A tryptophan stands out on a helix of the target, the putative N-acetyltransferase YjaB from Rhodobacterales, in a hydrophobic patch bordered by arginines. A 92-residue helical minibinder was modelled against this site. Every structure and binding outcome here was computed, and none was measured.

Target: MTFAALASAPSPARLWHLPHLAVILWRFTRETPWLPQVRTRREDLRTFFRVIRWGWVRVLKDGDGVVGFIVRDGRRIHALYVHPDQRGKGIGRALLAEAKAEVEALDLWVLEANTKAQAFYGANGFIECGRSPGYGNDENLPDILMVWTSEEGAAE

Starting binder: MSETVRRIIRNFIKQNADLLDELREYFEFLMKEDFTEALAEEFRDYLGDEYSDEEIDEMVRQFLKQFKRFYIRIKEGETPEEFLEDFDEEDF

The two are predicted to dock like this:
Amino acid sequence: MTFAALASAPSPARLWHLPHLAVILWRFTRETPWLPQVRTRREDLRTFFRVIRWGWVRVLKDGDGVVGFIVRDGRRIHALYVHPDQRGKGIGRALLAEAKAEVEALDLWVLEANTKAQAFYGANGFIECGRSPGYGNDENLPDILMVWTSEEGAAE
Amino acid sequence: MSETVRRIIRNFIKQNADLLDELREYFEFLMKEDFTEALAEEFRDYLGDEYSDEEIDEMVRQFLKQFKRFYIRIKEGETPEEFLEDFDEEDF
């Protein structure tokens, strides 16, 4: 499998992509029993509107369909999701690769219960750097700080 | 209607057909003035390099017209499939 067969390079999300992003998120939350539902669908839509307008969202598309997206503010990754029917095709890695090309370090918080995401980020060069009982996140669940640093950034 | 605008609207409808109830709420949310203006601005940015200002204005009007039309018909109980059938036939 190659990225040339899947889609063009990631591109800025537009407001007409918003329902695609919401569907991907809602599929994930519906299929993830350990994750409490702490936001309404209207709240999710408002959040997507804001982060798209702030320029934080990049999408990867296959034709006109969104197959994955990342929400990132500089070095902080707030979210990365792959369409559930498109898993195992390198989409998450492609979104990360674009982010890694733009900054010398990335960081994110991942829930302890989300062992698949931890494995994904670990395989992509992220290292656990801290833990929290989660009092500051919406789910009130323990989370893990994971950090990636470029080779040049690591020398500093 | 431009083929670019037609493709964007068609793909939106096809990919979200299984969220019909959410689409009703989403359209009401999107038709608020701040979202409508934001959508038009983003569409203009997307199309701006190859088209005159007049062409962009017409494409934005087409997009908003079809978005509003879809919302009204869905609100009245039509299915996305019924809308697409008419939509695919109307610019011949």

The first candidate made the binder substitution D45Y in helix 3, where the aspartate grazed target R14. Against the start, predicted binding was far worse. No reliable pose emerged, so the contacts could not explain the loss.

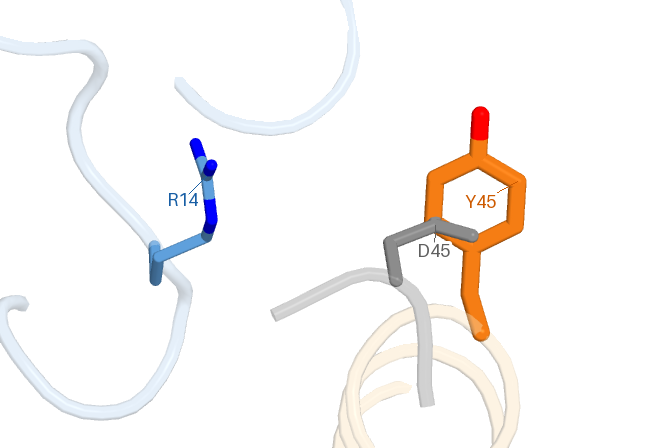
D45Y beside target R14, with the old side chain gray, the new one orange and the target blue. Dashes in these pictures mark polar contacts in a single prediction; a bond that most other predictions lack is treated as absent in the text.

Y46M replaced the neighbouring tyrosine, which rested against target R14 and W16. All told, this candidate was predicted to bind more weakly. Methionine kept only the tryptophan contact, suggesting that a flat ring bridged the pair better.

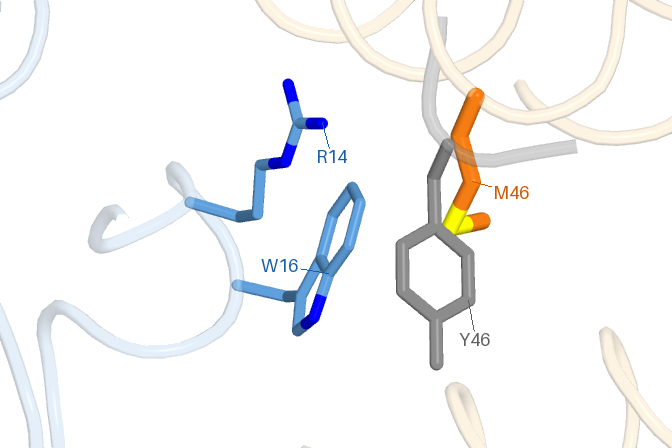
Y46M with target R14 and W16.

I8V+E42V+F43L altered two neighbours of target W16, binder I8 and F43, along with E42, which touched target R14, hydrogen-bonded to the target's L15 backbone and paired with its R53. Expected binding was far weaker than the start's. The binder could not be placed reliably, and no single substitution could be blamed.

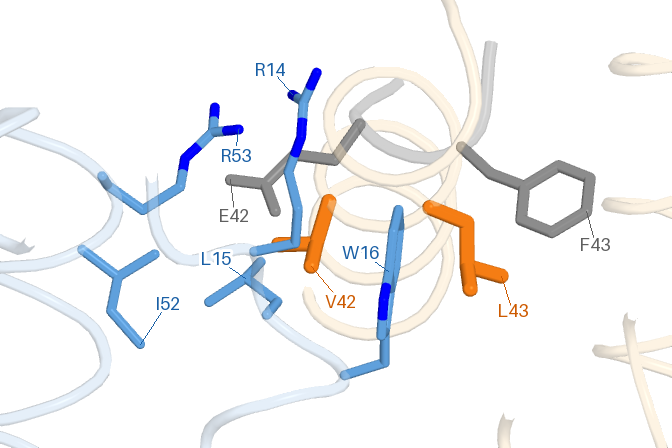
E42V and F43L laid onto the earlier pose, near target R14, L15, W16 and R53.

E42R changed that well-connected helix 3 glutamate alone. The computed verdict was strongly destabilizing for binding. There was no dependable pose, plausibly because a positive charge now faced target R14 and R53.

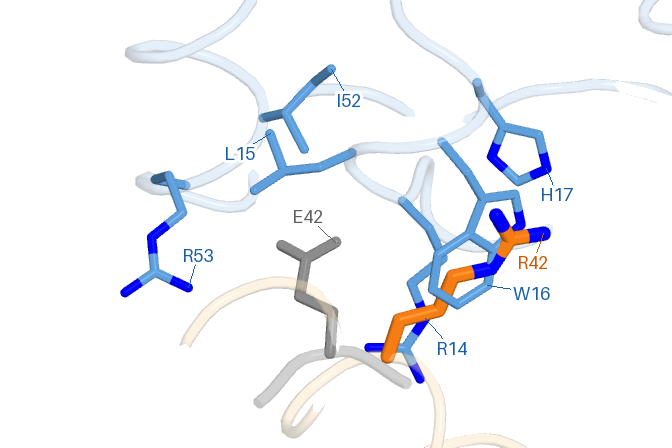
E42R laid onto the earlier pose, near target R14, L15, W16 and R53.

In N16S+D34E+F43Y, the original asparagine brushed target P19, H20 and V23, the aspartate had no lasting contact, and the phenylalanine met target W16. Introduced into the start, the trio produced a large predicted gain and became the best design so far. Binder E34 reached target F49, S16 grazed target P19, and Y43 stayed on the tryptophan. Added packing by binder F12, Q15 and L19 may have helped, but the credit could not be divided.

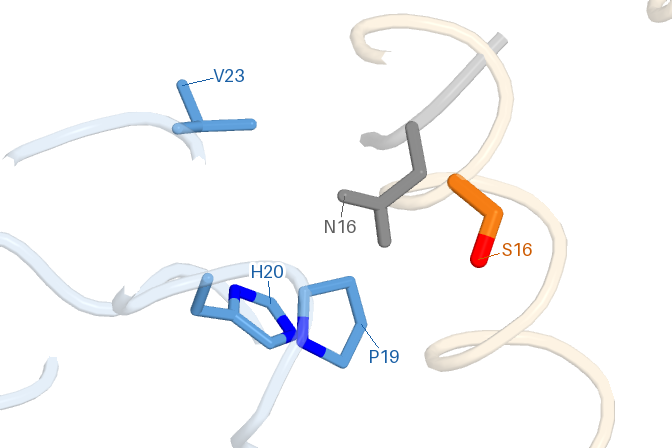
N16S with target P19, H20 and V23.

E25D+L39F changed a helix 2 glutamate that skimmed target R41, R42 and L45, and a helix 3 leucine against target W16. Relative to the new best, modelled binding was far worse. Binder D25 made no stable contact, while F39 touched target L15 and W16. Either shorter reach or added bulk could have been responsible.

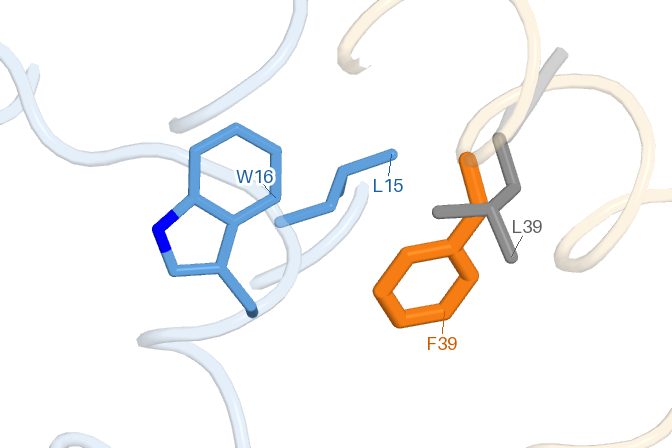
L39F with target L15 and W16.

D18L replaced a helix 1 aspartate that only just reached target V23. Overall, the candidate was predicted to bind more strongly, and it was carried forward. Leucine settled against that valine, probably offering a better nonpolar partner than a carboxylate could.

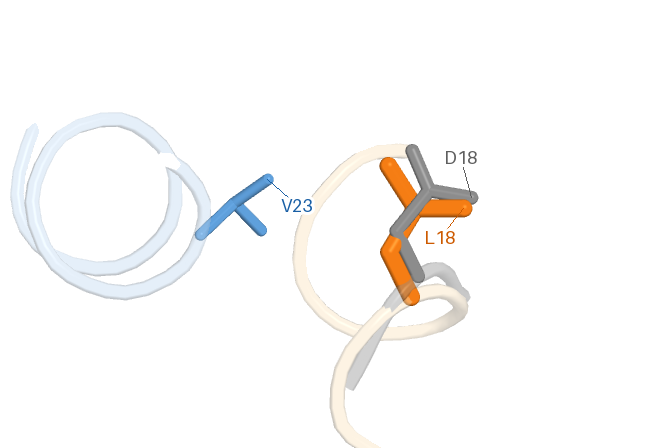
D18L with target V23.

E25L+F63L altered the glutamate skimming target R41, R42 and L45, and a helix 4 phenylalanine by then lacking stable target contact. Binding was expected to be weaker than for the best design so far. Binder L25 engaged all three residues, but packing elsewhere on target W16, V23 and L45 was lost, perhaps outweighing the gain.

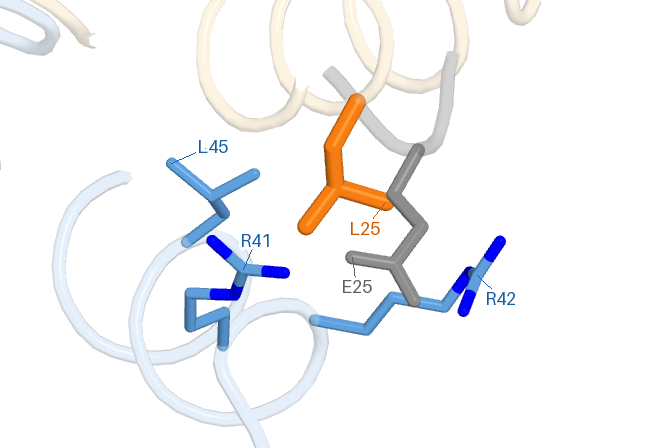
E25L with target R41, R42 and L45.

Y26V replaced a helix 2 tyrosine lying across target L18, P19 and L45. The prediction classed this as destabilizing for binding. Valine touched target P19 and W26, and binder N11 lost its hydrogen bond to target D64. Valine may have been too short to reach the leucines.

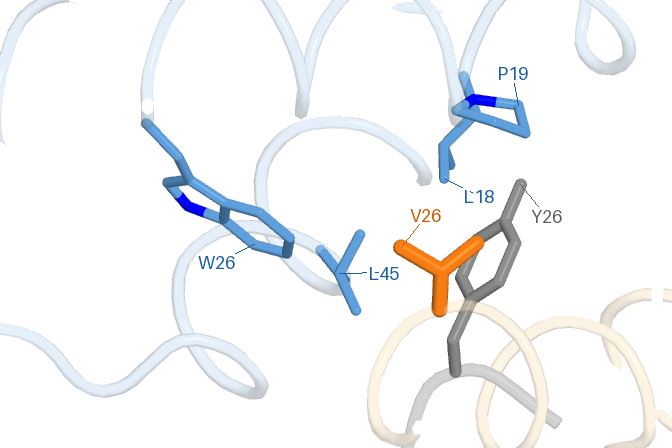
Y26V with target L18, P19, W26 and L45.

Y46F removed the hydroxyl from the ring against target R14 and W16. In the best design so far, it produced essentially no predicted change and was not kept. Both contacts survived, implying that the ring mattered more than its hydroxyl.

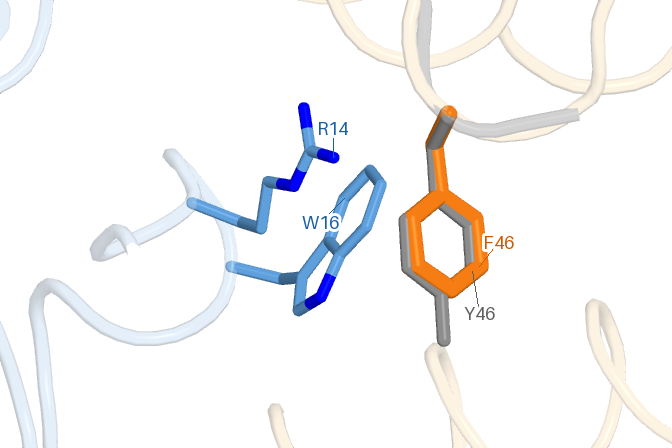
Y46F with target R14 and W16.

I8W+E22W+E28I replaced an isoleucine on target W16, a loop glutamate touching target W26 and salt-bridged to target R30 and R41, and a glutamate paired with target R42. Against the best design so far, computed binding was far worse. Binder W8 lost steady contact, W22 kept its neighbours without the salt bridges, and I28 merely brushed target R42. Lost charge pairing may have contributed.

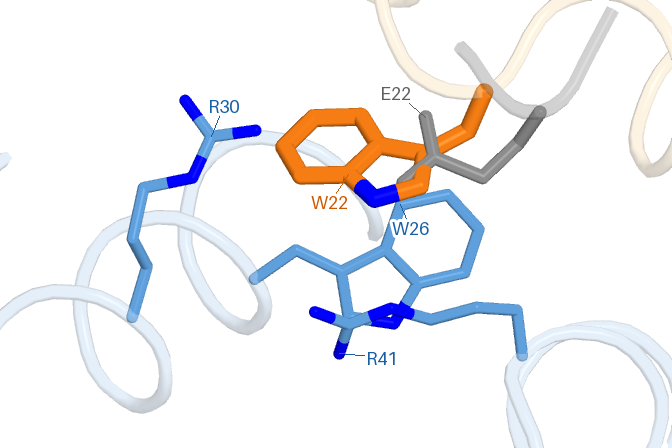
E22W with target W26, R30 and R41.

E42K swapped the glutamate that now lay against target R14, L15 and W16, salt-bridged to the arginine. All told, the candidate was predicted to bind far more weakly. Lysine retained only target L15, and, as with E42R, charge repulsion was a likely cause.

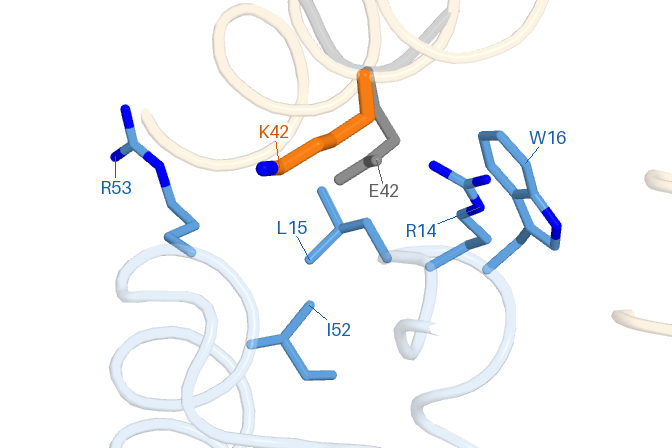
E42K with target R14, L15, W16 and R53.

F12I changed a helix 1 phenylalanine spanning target W16 and P19. Expected binding fell below that of the best design so far. Isoleucine held the tryptophan but missed the proline, apparently lacking the ring's reach.

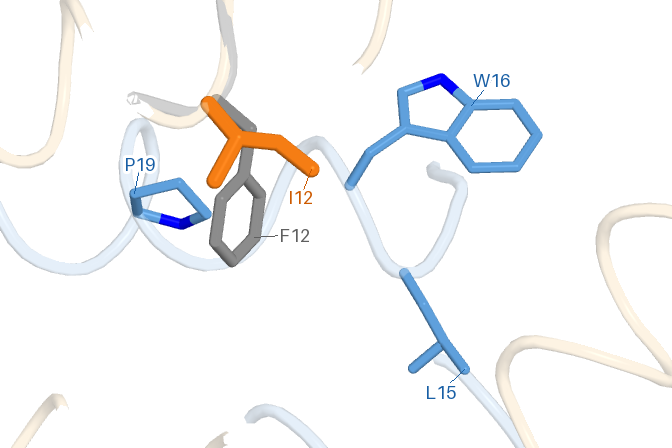
F12I with target L15, W16 and P19.

L19I+E25Q+Y46K altered a loop leucine on target P19, A22, V23 and W26, the lightly engaged binder E25, and the ring on target R14 and W16. The modelled verdict was destabilizing for binding. Binder Q25 met target R42, but I19 lost target P19 and A22, and K46 lost target R14. Either loss might have mattered.

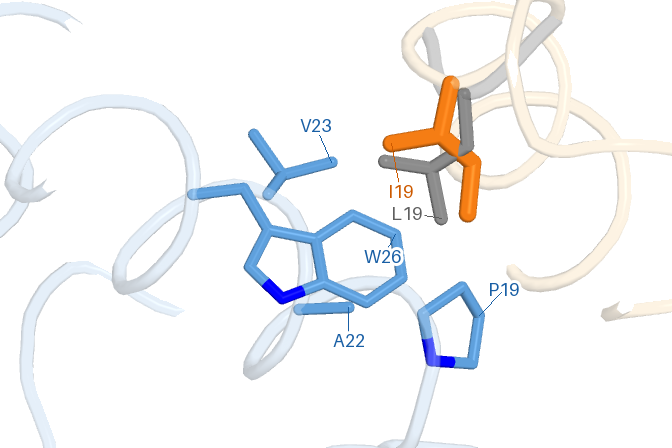
L19I with target P19, A22, V23 and W26.

N11R+F12Y+E34Y replaced an asparagine hydrogen-bonded to target D64, the phenylalanine on target W16 and P19, and a glutamate engaging target R46 and F49. Together they produced a large predicted loss in binding. The pose shifted, putting binder R11 and Y12 on target W16 and Y34 against target L15, L18 and P19. That rearrangement obscured each substitution's role.

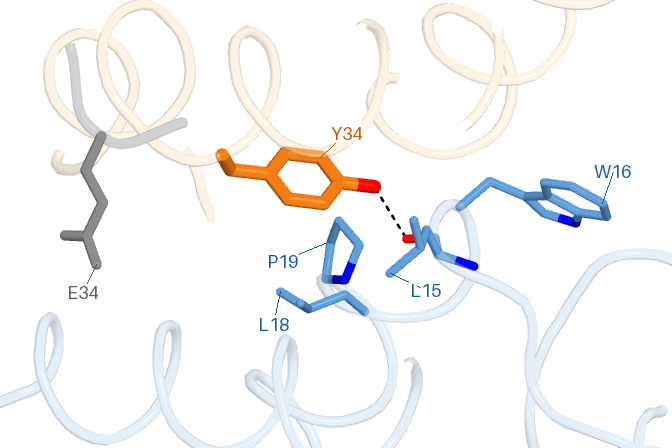
E34Y with target L15, W16, L18 and P19, the old binder laid onto the new pose.

Y26I+Y43F changed the tyrosine on target L18, P19 and L45 and restored the original phenylalanine beside target W16. Against the best design so far, predicted binding was better, and both were kept. Binder I26 touched only target L45, F43 stayed on the tryptophan, and E25 gained packing on target R42. Unlike valine, isoleucine retained a leucine contact, but the contacts did not clearly explain the gain, and neither substitution was tested alone.

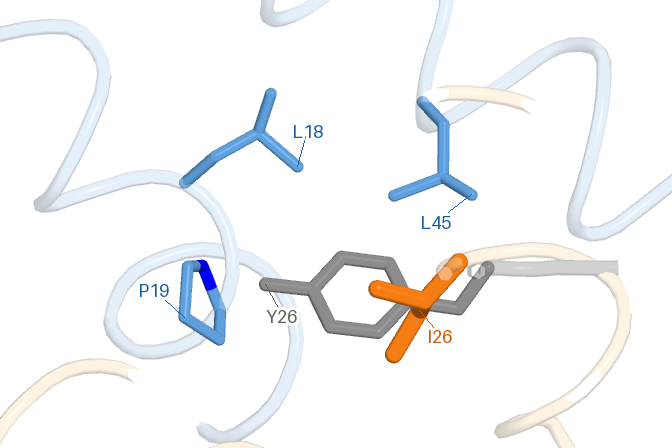
Y26I with target L18, P19 and L45.

N11K+E42Y replaced the hydrogen-bond partner of target D64 and the glutamate holding target R14, L15 and W16. On balance, this candidate was predicted to bind far more weakly. The binder moved, with K11 on target W16 and Y42 on target L15 and F49, suggesting that the original polar contacts helped position it.

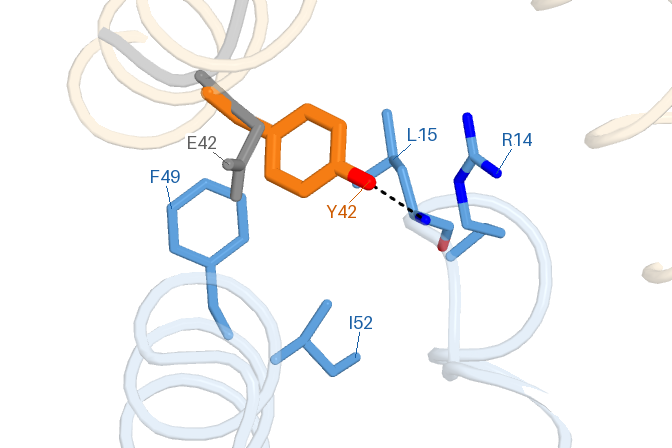
E42Y with target R14, L15, F49 and I52, the old binder laid onto the new pose.

R7E+Q15Y changed a helix 1 arginine grazing target D64 and a glutamine on target P19 and H20. Expected binding was about on par with the best design so far, which was retained. Binder E7 had no lasting contact, while Y15 added target G65 and a hydrogen bond to target D64. Binder E42 lost its bond to the target's L15 backbone, possibly offsetting those gains.

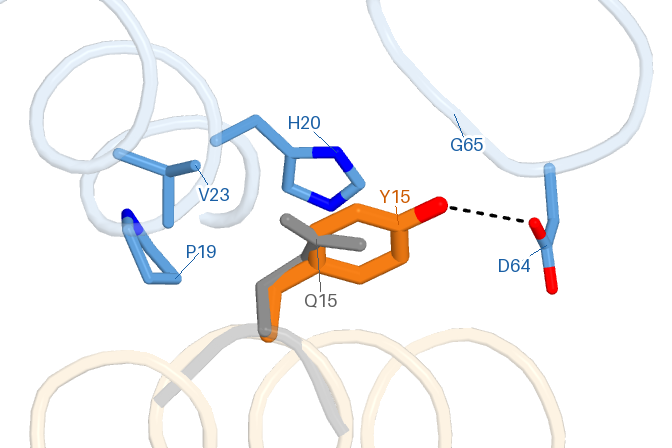
Q15Y with target P19, H20, D64 and G65.

The best design overall carried N16S+D18L+Y26I+D34E, position 43 having returned to phenylalanine. It was predicted to bind far better than the start, with a confidently modelled interface.

Final binder: MSETVRRIIRNFIKQSALLLDELREIFEFLMKEEFTEALAEEFRDYLGDEYSDEEIDEMVRQFLKQFKRFYIRIKEGETPEEFLEDFDEEDF

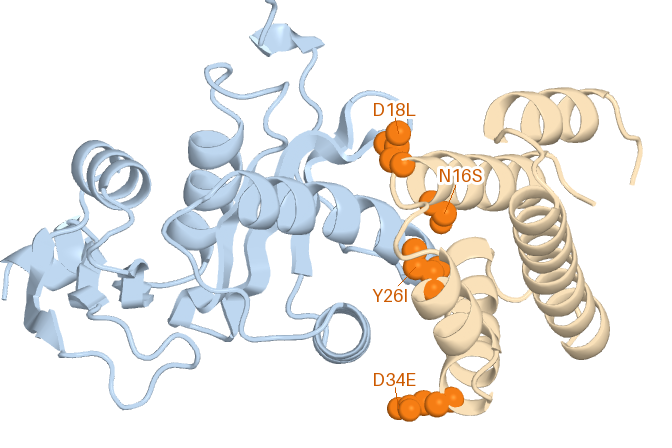
The final complex, target pale blue and binder pale orange, with side chains that differ from the start as orange spheres.

The predictions favored a hydrophobic centre, with binder I8, F12, L39, F43 and Y46 surrounding target W16. Position 12 preferred phenylalanine to isoleucine, and position 46 accepted tyrosine or phenylalanine. Binder leucines 18 and 19 covered target V23, while I26, F29 and F35 covered the patch around target L45 and F49.

At the rim, they favored acidic side chains facing the target's arginines, most clearly binder E42, with E22, E28, E41 and D45 also forming salt bridges and N11 hydrogen-bonding to target D64. They argued against a positive charge at binder position 42, tyrosine at 45, valine at 26 and loss of the ring at 12 or 46.